# A nanobody against a Bacillota antirepressor domain

The target was an antirepressor protein C-terminal domain-containing protein from Bacillota.

Target sequence: MNDVLNVTATQIDDMKHCIGFAIQRVKRGKYKAYRNRYIASDDNRGWDDLVSKGLARKQSFKNGSGENPQLYYLSEEGFRFLGGLLEVKITEMD

Starting nanobody, numbered sequentially along the chain: DVQLVESGGGLVQPGGSLRLSCAASESISPGSLMAWYRQGPGEQRELVAVIIGRRSTAYADSVKGRFTISRDNAKNMVYLLMSNLRPEDTAVYYCNRDENAPWGQGTQVTVSS

A model of the two together, with the target as the first chain:
């Protein structure tokens, strides 16, 4: 059997927020993500853990005030993983 | 590796507009991040705009409201529409999929009165 990746409830909520997930927008078992981004003010332990597991990706994002916020987004595997947990097929909206 | 070729730079007056293009040598993953960076004289390269997938964009504060990133996956192109250009926008502009990937030659934008 496949190992279950360990993610926390907070990480699941963050992944849902990242793609704007709402149960009322699920149609016939499908959700079309209208966004895929999460901006953190600094490195984020929960998101970095998701990155290490291949469920998310990370890009440094300099804002012009010298701060170095981090941009996180779900990978294709992250879409599949979250979709499996929510029993919804998740794809990017056209 | 995917090669990226930047074009569309040039000399423009303050307040002017330019559209930069980034041609990819092969298909860009539809859900991937693409970005524009710039490097001014004697400066470090900085990220100015990103697009993730088709719709998710983010911009550096210095260019918000003036620059627009877009992509055309069918043509393997990424664009940067620059409006209301200022002298401080003078730089070599690069596109890339992340800061650790090989860089192209870039395209020079010079904003001068």
């Amino acid at each position: 059997m496949n190992d279950v990746l360990n993610v926390t409830a907070t990480q699941i909520d963050d992944m849902k927020h990242c793609i704007g997930f709402a149960i009322q927008r699920v149609k016939r078992g499908k959700y079309k993500a209208y966004r895929n981004r999460y901006i953190a003010s600094d490195d984020n332990r929960g998101w970095d853990d998701l990155v290490s597991k291949g469920l998310a990706r990370k890009q440094s994002f300099k804002n012009g005030s010298g701060e170095n916020p981090q941009l996180y987004y779900l990978s294709e595997e992250g879409f599949r993983f979250l979709g499996g947990l929510l029993e919804v097929k998740i794809t990017e909206m056209d | 590796d995917v090669q990226l070729v930047e074009s569309g730079g040039g000399l423009v007056q303050p307040g002017g507009s330019l559209r930069l293009s980034c041609a990819a040598s092969e298909s860009i993953s539809p859900g991937s991040l693409m970005a524009w960076y710039r490097q001014g004289p004697g400066e470090q390269r900085e990220l100015v705009a990103v697009i993730i997938g088709r719709r998710s964009t983010a911009y550096a504060d210095s260019v918000k409201g003036r620059f627009t990133i877009s992509r055309d996956n069918a043509k393997n192109m990424v664009y940067l529409l620059m409006s209301n250009l200022r002298p401080e926008d003078t730089a070599v502009y690069y596109c890339n999929r992340d800061e650790n990937a090989p860089w192209g030659q870039g395209t020079q934008v010079t904003v001068s009165s």

All structures and effects on binding described here were computed, not measured.

## CDR2 and the adjoining CDR1 contacts

The first design put phenylalanine in place of the binder's Tyr59, which only grazed the target's Phe61. With this substitution, predicted binding stayed about level, and the starting sequence remained the baseline. The new ring made the same marginal contact, suggesting that the tyrosine hydroxyl contributed little.

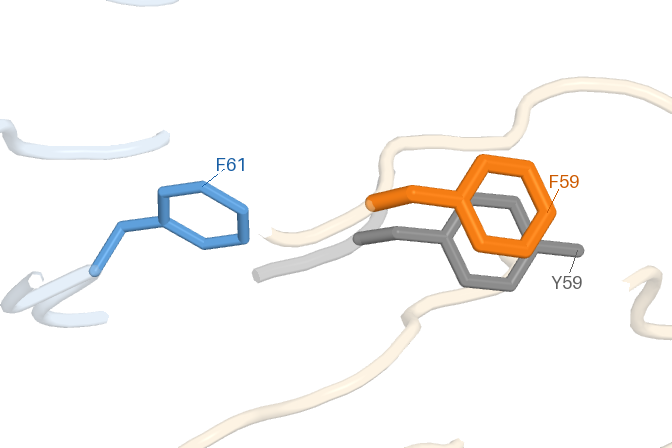
Phenylalanine in place of Tyr59, with the old side chain gray, the new one orange and the target's Phe61 blue. Throughout, dashed lines are the polar contacts of just the one model drawn; the text follows the consensus of the predictions, so the two can differ.

The next design combined methionine in place of Leu33, leucine in place of Ile52 and lysine in place of Gly53. Leu33 had rested on the target's Gln59 and Tyr73, Ile52 on Asn36, Leu71 and Tyr73, and Gly53 had brushed Glu92. In the calculations, the combination appeared to compromise binding. No reliable arrangement of the complex emerged, so no single substitution could be blamed.

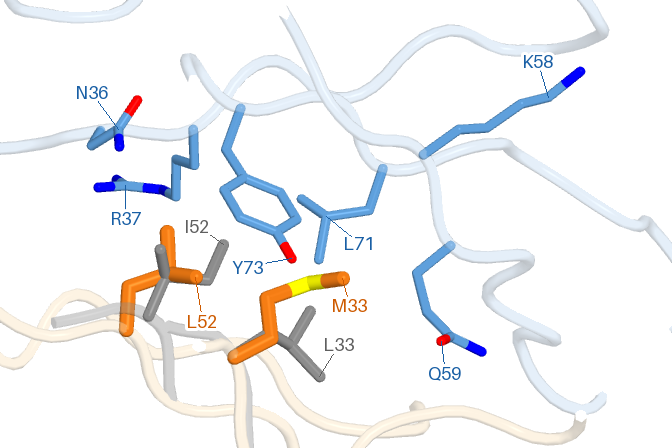
Leucine in place of Ile52 and methionine in place of Leu33, overlaid on the earlier pose near the target's Asn36, Gln59, Leu71 and Tyr73.

Glycine in place of Ile52 was then tested alone, removing the side chain that lay against the target's Asn36, Leu71 and Tyr73. The variant showed greatly reduced predicted binding and could not be placed with confidence. The branched hydrocarbon of isoleucine probably supplied important packing on this largely nonpolar patch.

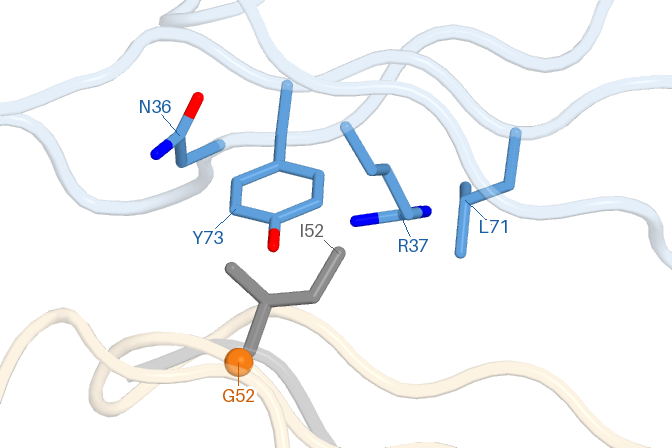
Glycine in place of Ile52, overlaid on the earlier pose beside the target's Asn36, Arg37, Leu71 and Tyr73.

In CDR1, one design combined glutamine in place of Pro30, methionine in place of Ser32 and glycine in place of Leu33. Pro30 had skimmed the target's Glu92, Ser32 had no consistent partner, and Leu33 had leaned on Gln59 and Tyr73. The complex was predicted to bind more tightly, and this design became the baseline.

Gln30 packed against the target's Phe79, Thr91 and Glu92 and hydrogen-bonded to the Glu92 backbone, while Met32 and Gly33 lightly touched Tyr73. The binder's Gly31 gained a backbone hydrogen bond to the target's Arg57, and its Ala58 and Ala60 settled against Leu71 and Phe61, respectively. The loop may have seated more closely, though the credit belonged to the three substitutions together.

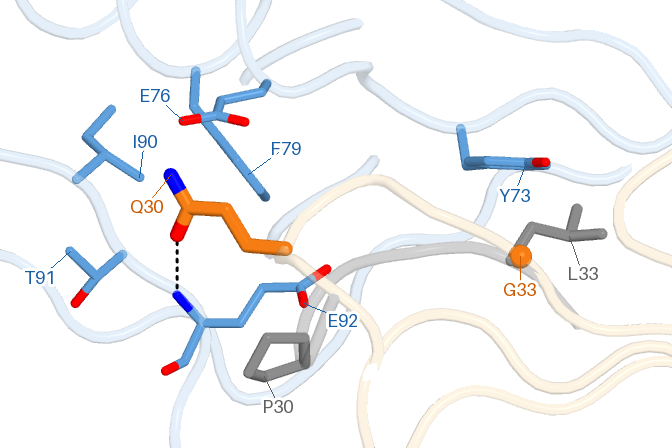
Glutamine in place of Pro30 and glycine in place of Leu33, with the old binder overlaid on the new pose near the target's Tyr73, Phe79, Thr91 and Glu92.

## The end of the target chain

Glycine in place of Arg54 removed a CDR2 side chain that packed against the target's Asp94 and formed a salt bridge with it. The computed result was that this likely favored complex formation, and it was carried into the baseline. Gly54 only brushed the target's Met93, and the binder's Gln30 lost its packing on Phe79. These contacts did not explain the gain. An exposed salt bridge can be worth little in water, and glycine may have let the loop turn more easily.

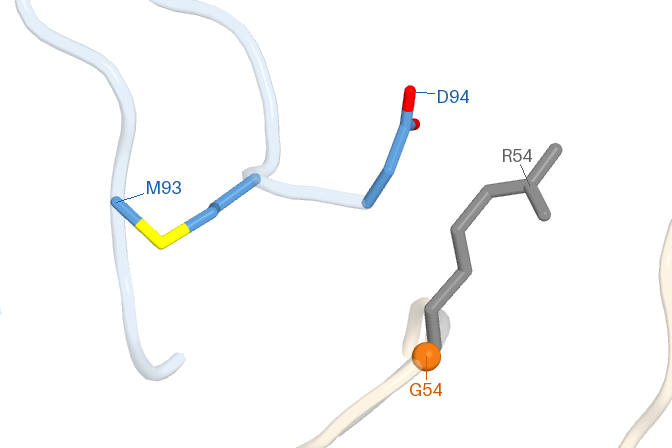
Glycine in place of Arg54, beside the target's Met93 and Asp94.

Next came serine in place of Arg55, which lay along the target's Met93 and hydrogen-bonded to the backbone of Asp94. For this variant, modelled binding was far weaker than the baseline's. No dependable pose was found. Serine was presumably too short to supply either of arginine's interactions.

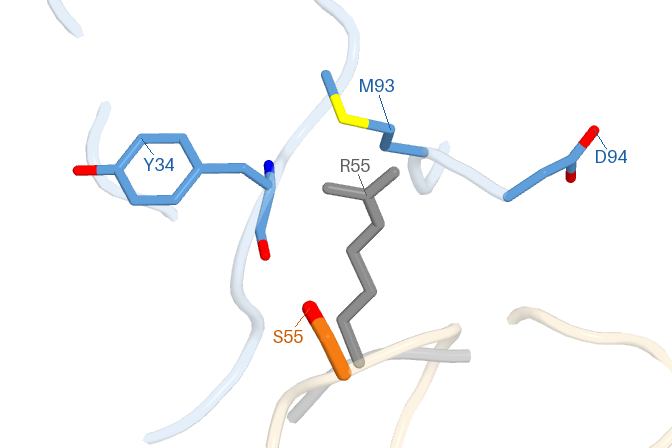
Serine in place of Arg55, overlaid on the earlier pose near the target's Tyr34, Met93 and Asp94.

Histidine in place of Arg55 offered a ring to the same Met93 and Asp94 site. With this substitution, predicted binding fell sharply. His55 only grazed the target's Tyr34, Met93 and Asp94. The binder also lost the packing of Ala58 on the target's Leu71 and a hydrogen bond from Asp61 to the target's Asn63. Both replacements suggested a need for arginine's reach, with a long stem for packing and a hydrogen-bond donor at its tip.

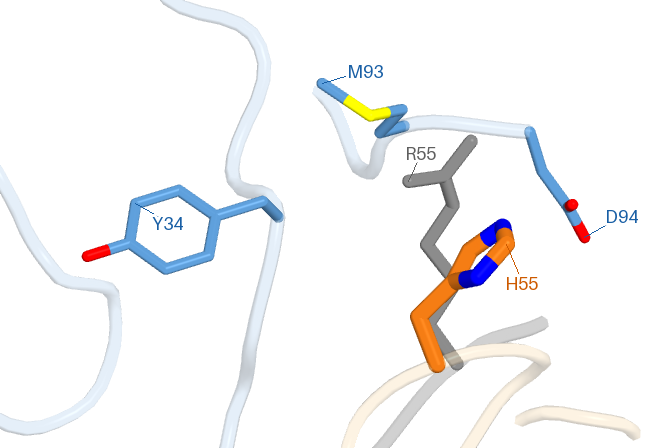
Histidine in place of Arg55, with the target's Tyr34, Met93 and Asp94.

## CDR1 and the CDR2 edge

Glycine in place of Ser29 altered a CDR1 residue with no lasting target contact. In the calculations, it appeared to boost binding, and it joined the baseline. Gly29 had no steady partner either, but neighboring Gln30 regained its packing on the target's Phe79. The effect was probably indirect, with a more flexible backbone helping to position the glutamine.

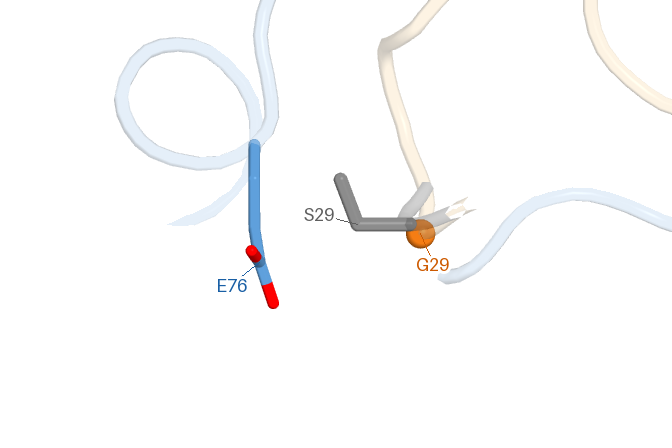
Glycine in place of Ser29, near the target's Glu76.

The following design combined glycine in place of Gln30, isoleucine in place of Gly31 and serine in place of Met32. In the baseline, Gln30 engaged the target's Phe79, Thr91 and Glu92, the Gly31 backbone hydrogen-bonded to Arg57 and Glu92, and Met32 rested on Arg57. The variant showed much lower predicted binding.

Ile31 packed on the target's Glu76 and Phe79, and the binder's Gly54 gained a backbone hydrogen bond to Glu92. However, Gly30 and Ser32 made only faint contacts, and the hydrogen bonds from positions 30 and 31 disappeared. The new contacts apparently could not replace that network.

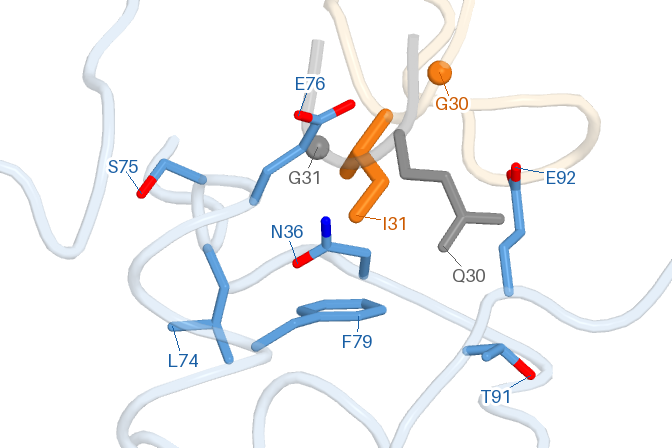
Isoleucine in place of Gly31 and glycine in place of Gln30, near the target's Glu76, Phe79, Thr91 and Glu92.

In CDR2, aspartate in place of Ser56 changed a residue that hydrogen-bonded to the backbone of the target's Asn36. The complex was predicted to bind less tightly than the baseline. Asp56 kept that bond, packed on the target's Arg35 and formed a salt bridge with Arg37. Elsewhere, the binder's Ala58 lost its packing on Leu71, and its Asp61 let go of Asn63. Accommodating the larger, charged group may have shifted the binder at a cost greater than the salt bridge repaid.

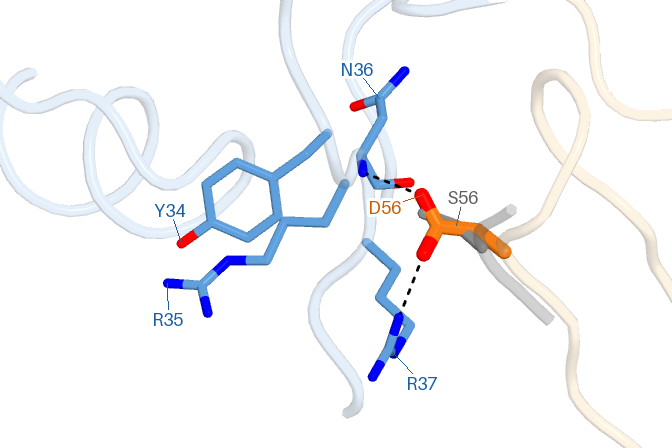
Aspartate in place of Ser56, beside the target's Tyr34, Arg35, Asn36 and Arg37.

Tyrosine in place of Met32 exchanged a flexible chain lying on the target's Arg57 for an aromatic ring. By the prediction, this likely disfavored complex formation, and by a wide margin. Tyr32 still packed on Arg57, but the binder's Gln30 lost its contacts with Phe79 and Thr91 and its hydrogen bond to Glu92. The rigid ring probably displaced the loop.

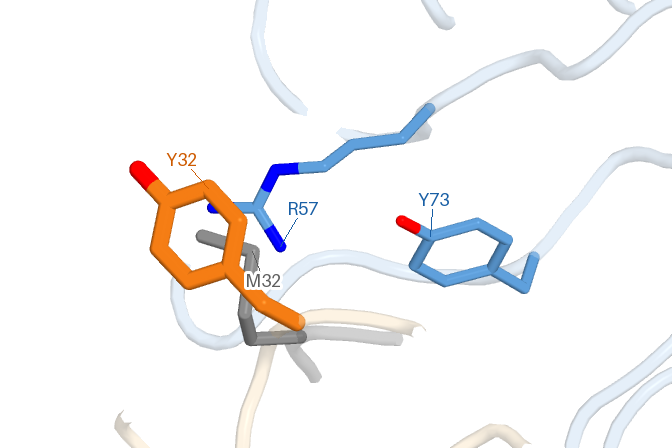
Tyrosine in place of Met32, with the target's Arg57 and Tyr73.

## The CDR2 turn and the Asn36 loop

Tryptophan in place of Ser56 returned to the hydrogen-bond partner of the target's Asn36 backbone. Here, computed binding was much weaker than the baseline's. The complex had no trustworthy pose, plausibly because the large indole could not fit where serine had approached the target's main chain.

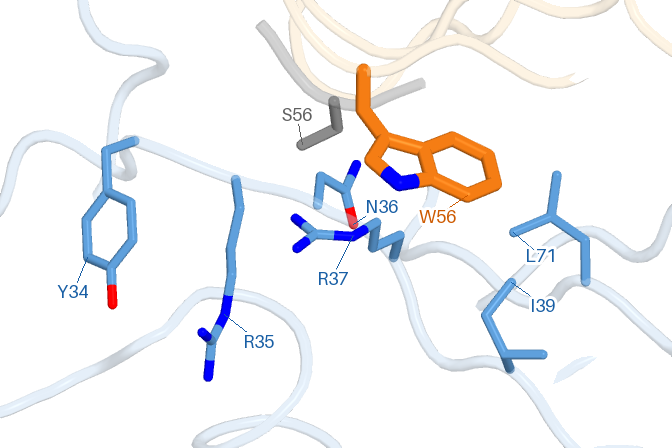
Tryptophan in place of Ser56, overlaid on the earlier pose near the target's Arg35, Asn36, Arg37, Ile39 and Leu71.

Proline in place of Gly53 changed a residue that made only glancing contact with the target's Glu92. With this substitution, predicted binding dropped steeply, and the binder's position became uncertain. Glycine permits backbone angles that most residues disfavor, and the turn may have needed them to present Ile52 and Arg55. The earlier design containing Lys53 was consistent with this, although it carried other substitutions too.

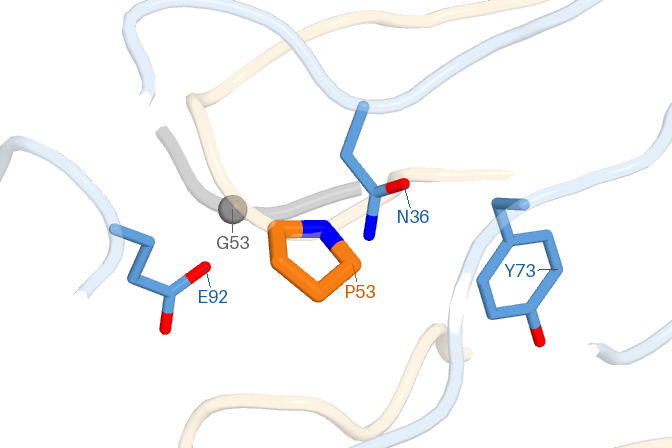
Proline in place of Gly53, overlaid on the earlier pose near the target's Asn36, Tyr73 and Glu92.

Glutamine in place of Ser56 offered the target's Asn36 backbone a longer, neutral polar partner. In the calculations, it appeared to compromise binding severely. The binder adopted a different pose, with Gln56 against the target's Ile39 and the Asn36 hydrogen bond gone. All three replacements were larger than serine, which suggested that space was limiting here.

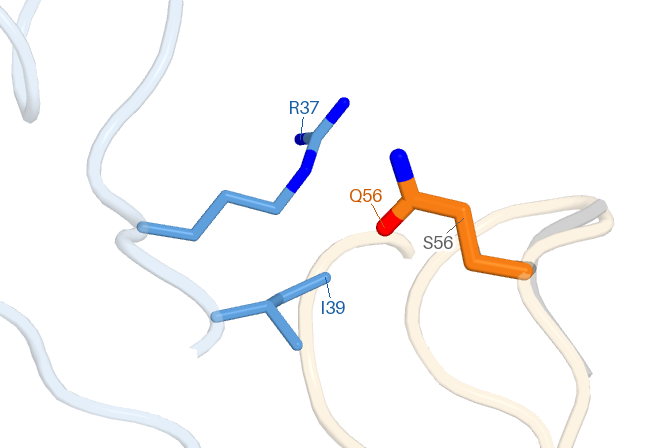
Glutamine in place of Ser56, with the old binder overlaid on the new pose near the target's Arg37 and Ile39.

## Backbone contacts in CDR1 and CDR3

Isoleucine in place of Gly31 was now tested alone, at the residue whose backbone hydrogen-bonded to the target's Arg57 and Glu92. The variant showed reduced predicted binding. Ile31 had no stable contact, and the binder's Gln30 lost its hold on Phe79, Thr91 and the Glu92 backbone. The binder's Met32 gained packing on Tyr73 and Glu76, and its Gly54 a backbone bond to Glu92, apparently without compensating. As in the triple substitution, a branched side chain seemed incompatible with the loop's hydrogen bonds.

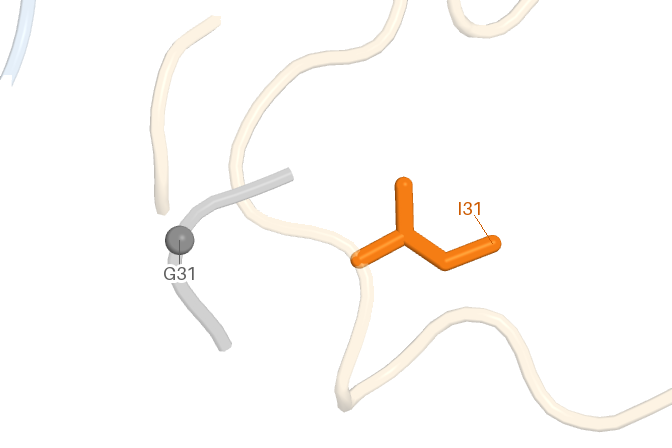
Isoleucine in place of Gly31, with the old binder overlaid on the new pose and no target residue close enough to draw.

In CDR3, lysine in place of Arg97 kept the positive charge of a residue whose backbone hydrogen-bonded to the target's Gln59. The complex was predicted to bind far less tightly than the baseline. Lys97 merely brushed Gln59, the binder's Gln30 lost its Thr91 packing and Glu92 hydrogen bond, and its Asp61 lost the bond to Asn63. Since the original bond came from the backbone, the contacts did not explain the need for arginine, which may have supported the binder's own loop structure.

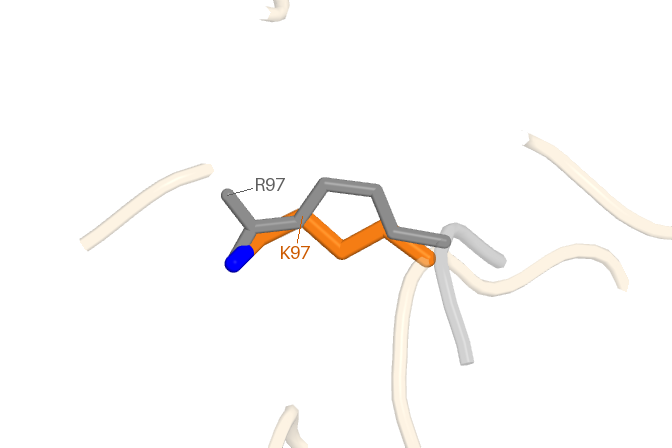
Lysine in place of Arg97, with no target residue close enough to draw.

## What the predictions favored

The best design carried glycine in place of Ser29, glutamine in place of Pro30, methionine in place of Ser32, glycine in place of Leu33 and glycine in place of Arg54. Its predicted binding was far better than that of the starting nanobody, with moderate confidence in the modelled interface.

Final sequence: DVQLVESGGGLVQPGGSLRLSCAASESIGQGMGMAWYRQGPGEQRELVAVIIGGRSTAYADSVKGRFTISRDNAKNMVYLLMSNLRPEDTAVYYCNRDENAPWGQGTQVTVSS

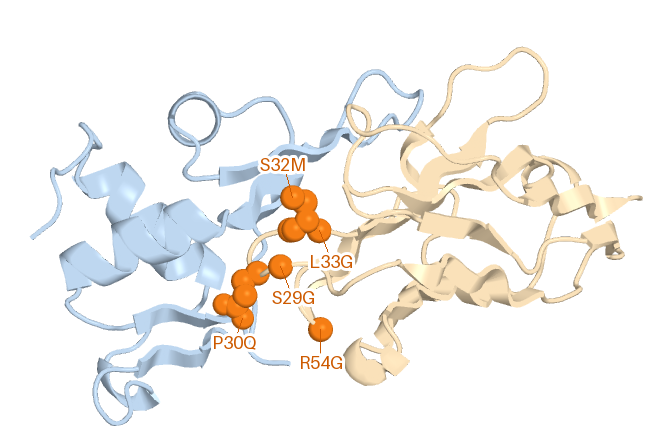
The final complex, with the target pale blue, the binder pale orange and side chains that differ from the start as orange spheres.

The predictions favored nonpolar packing on the target's strands, with the binder's Ile52 against Leu71 and Tyr73. The binder's Leu47, Val50, Ala58 and Ala60 extended this cover across Gln59, Phe61 and Leu71, and its Tyr37 and Asp61 hydrogen-bonded to Gln59 and Asn63, though none of these six was varied.

Around that core, the preferred binder had a long arginine at 55 reaching the target's Met93 and Asp94, a small serine at 56 against the Asn36 backbone, and arginine at 97. In CDR1, it paired a hydrogen-bonding glutamine at 30, facing the target's Phe79, Thr91 and Glu92, with a flexible methionine at 32 on Arg57. Glycine was favored at 29, 31, 53 and 54, and at 33 as part of a group.

The predictions argued against stripping the side chain from 52, shortening 55, enlarging 31 or 56, or placing tyrosine at 32, proline at 53 or lysine at 97. They also gave no reason to pursue salt bridges at 54 or 56, where preserving the fit of the loops seemed to matter more.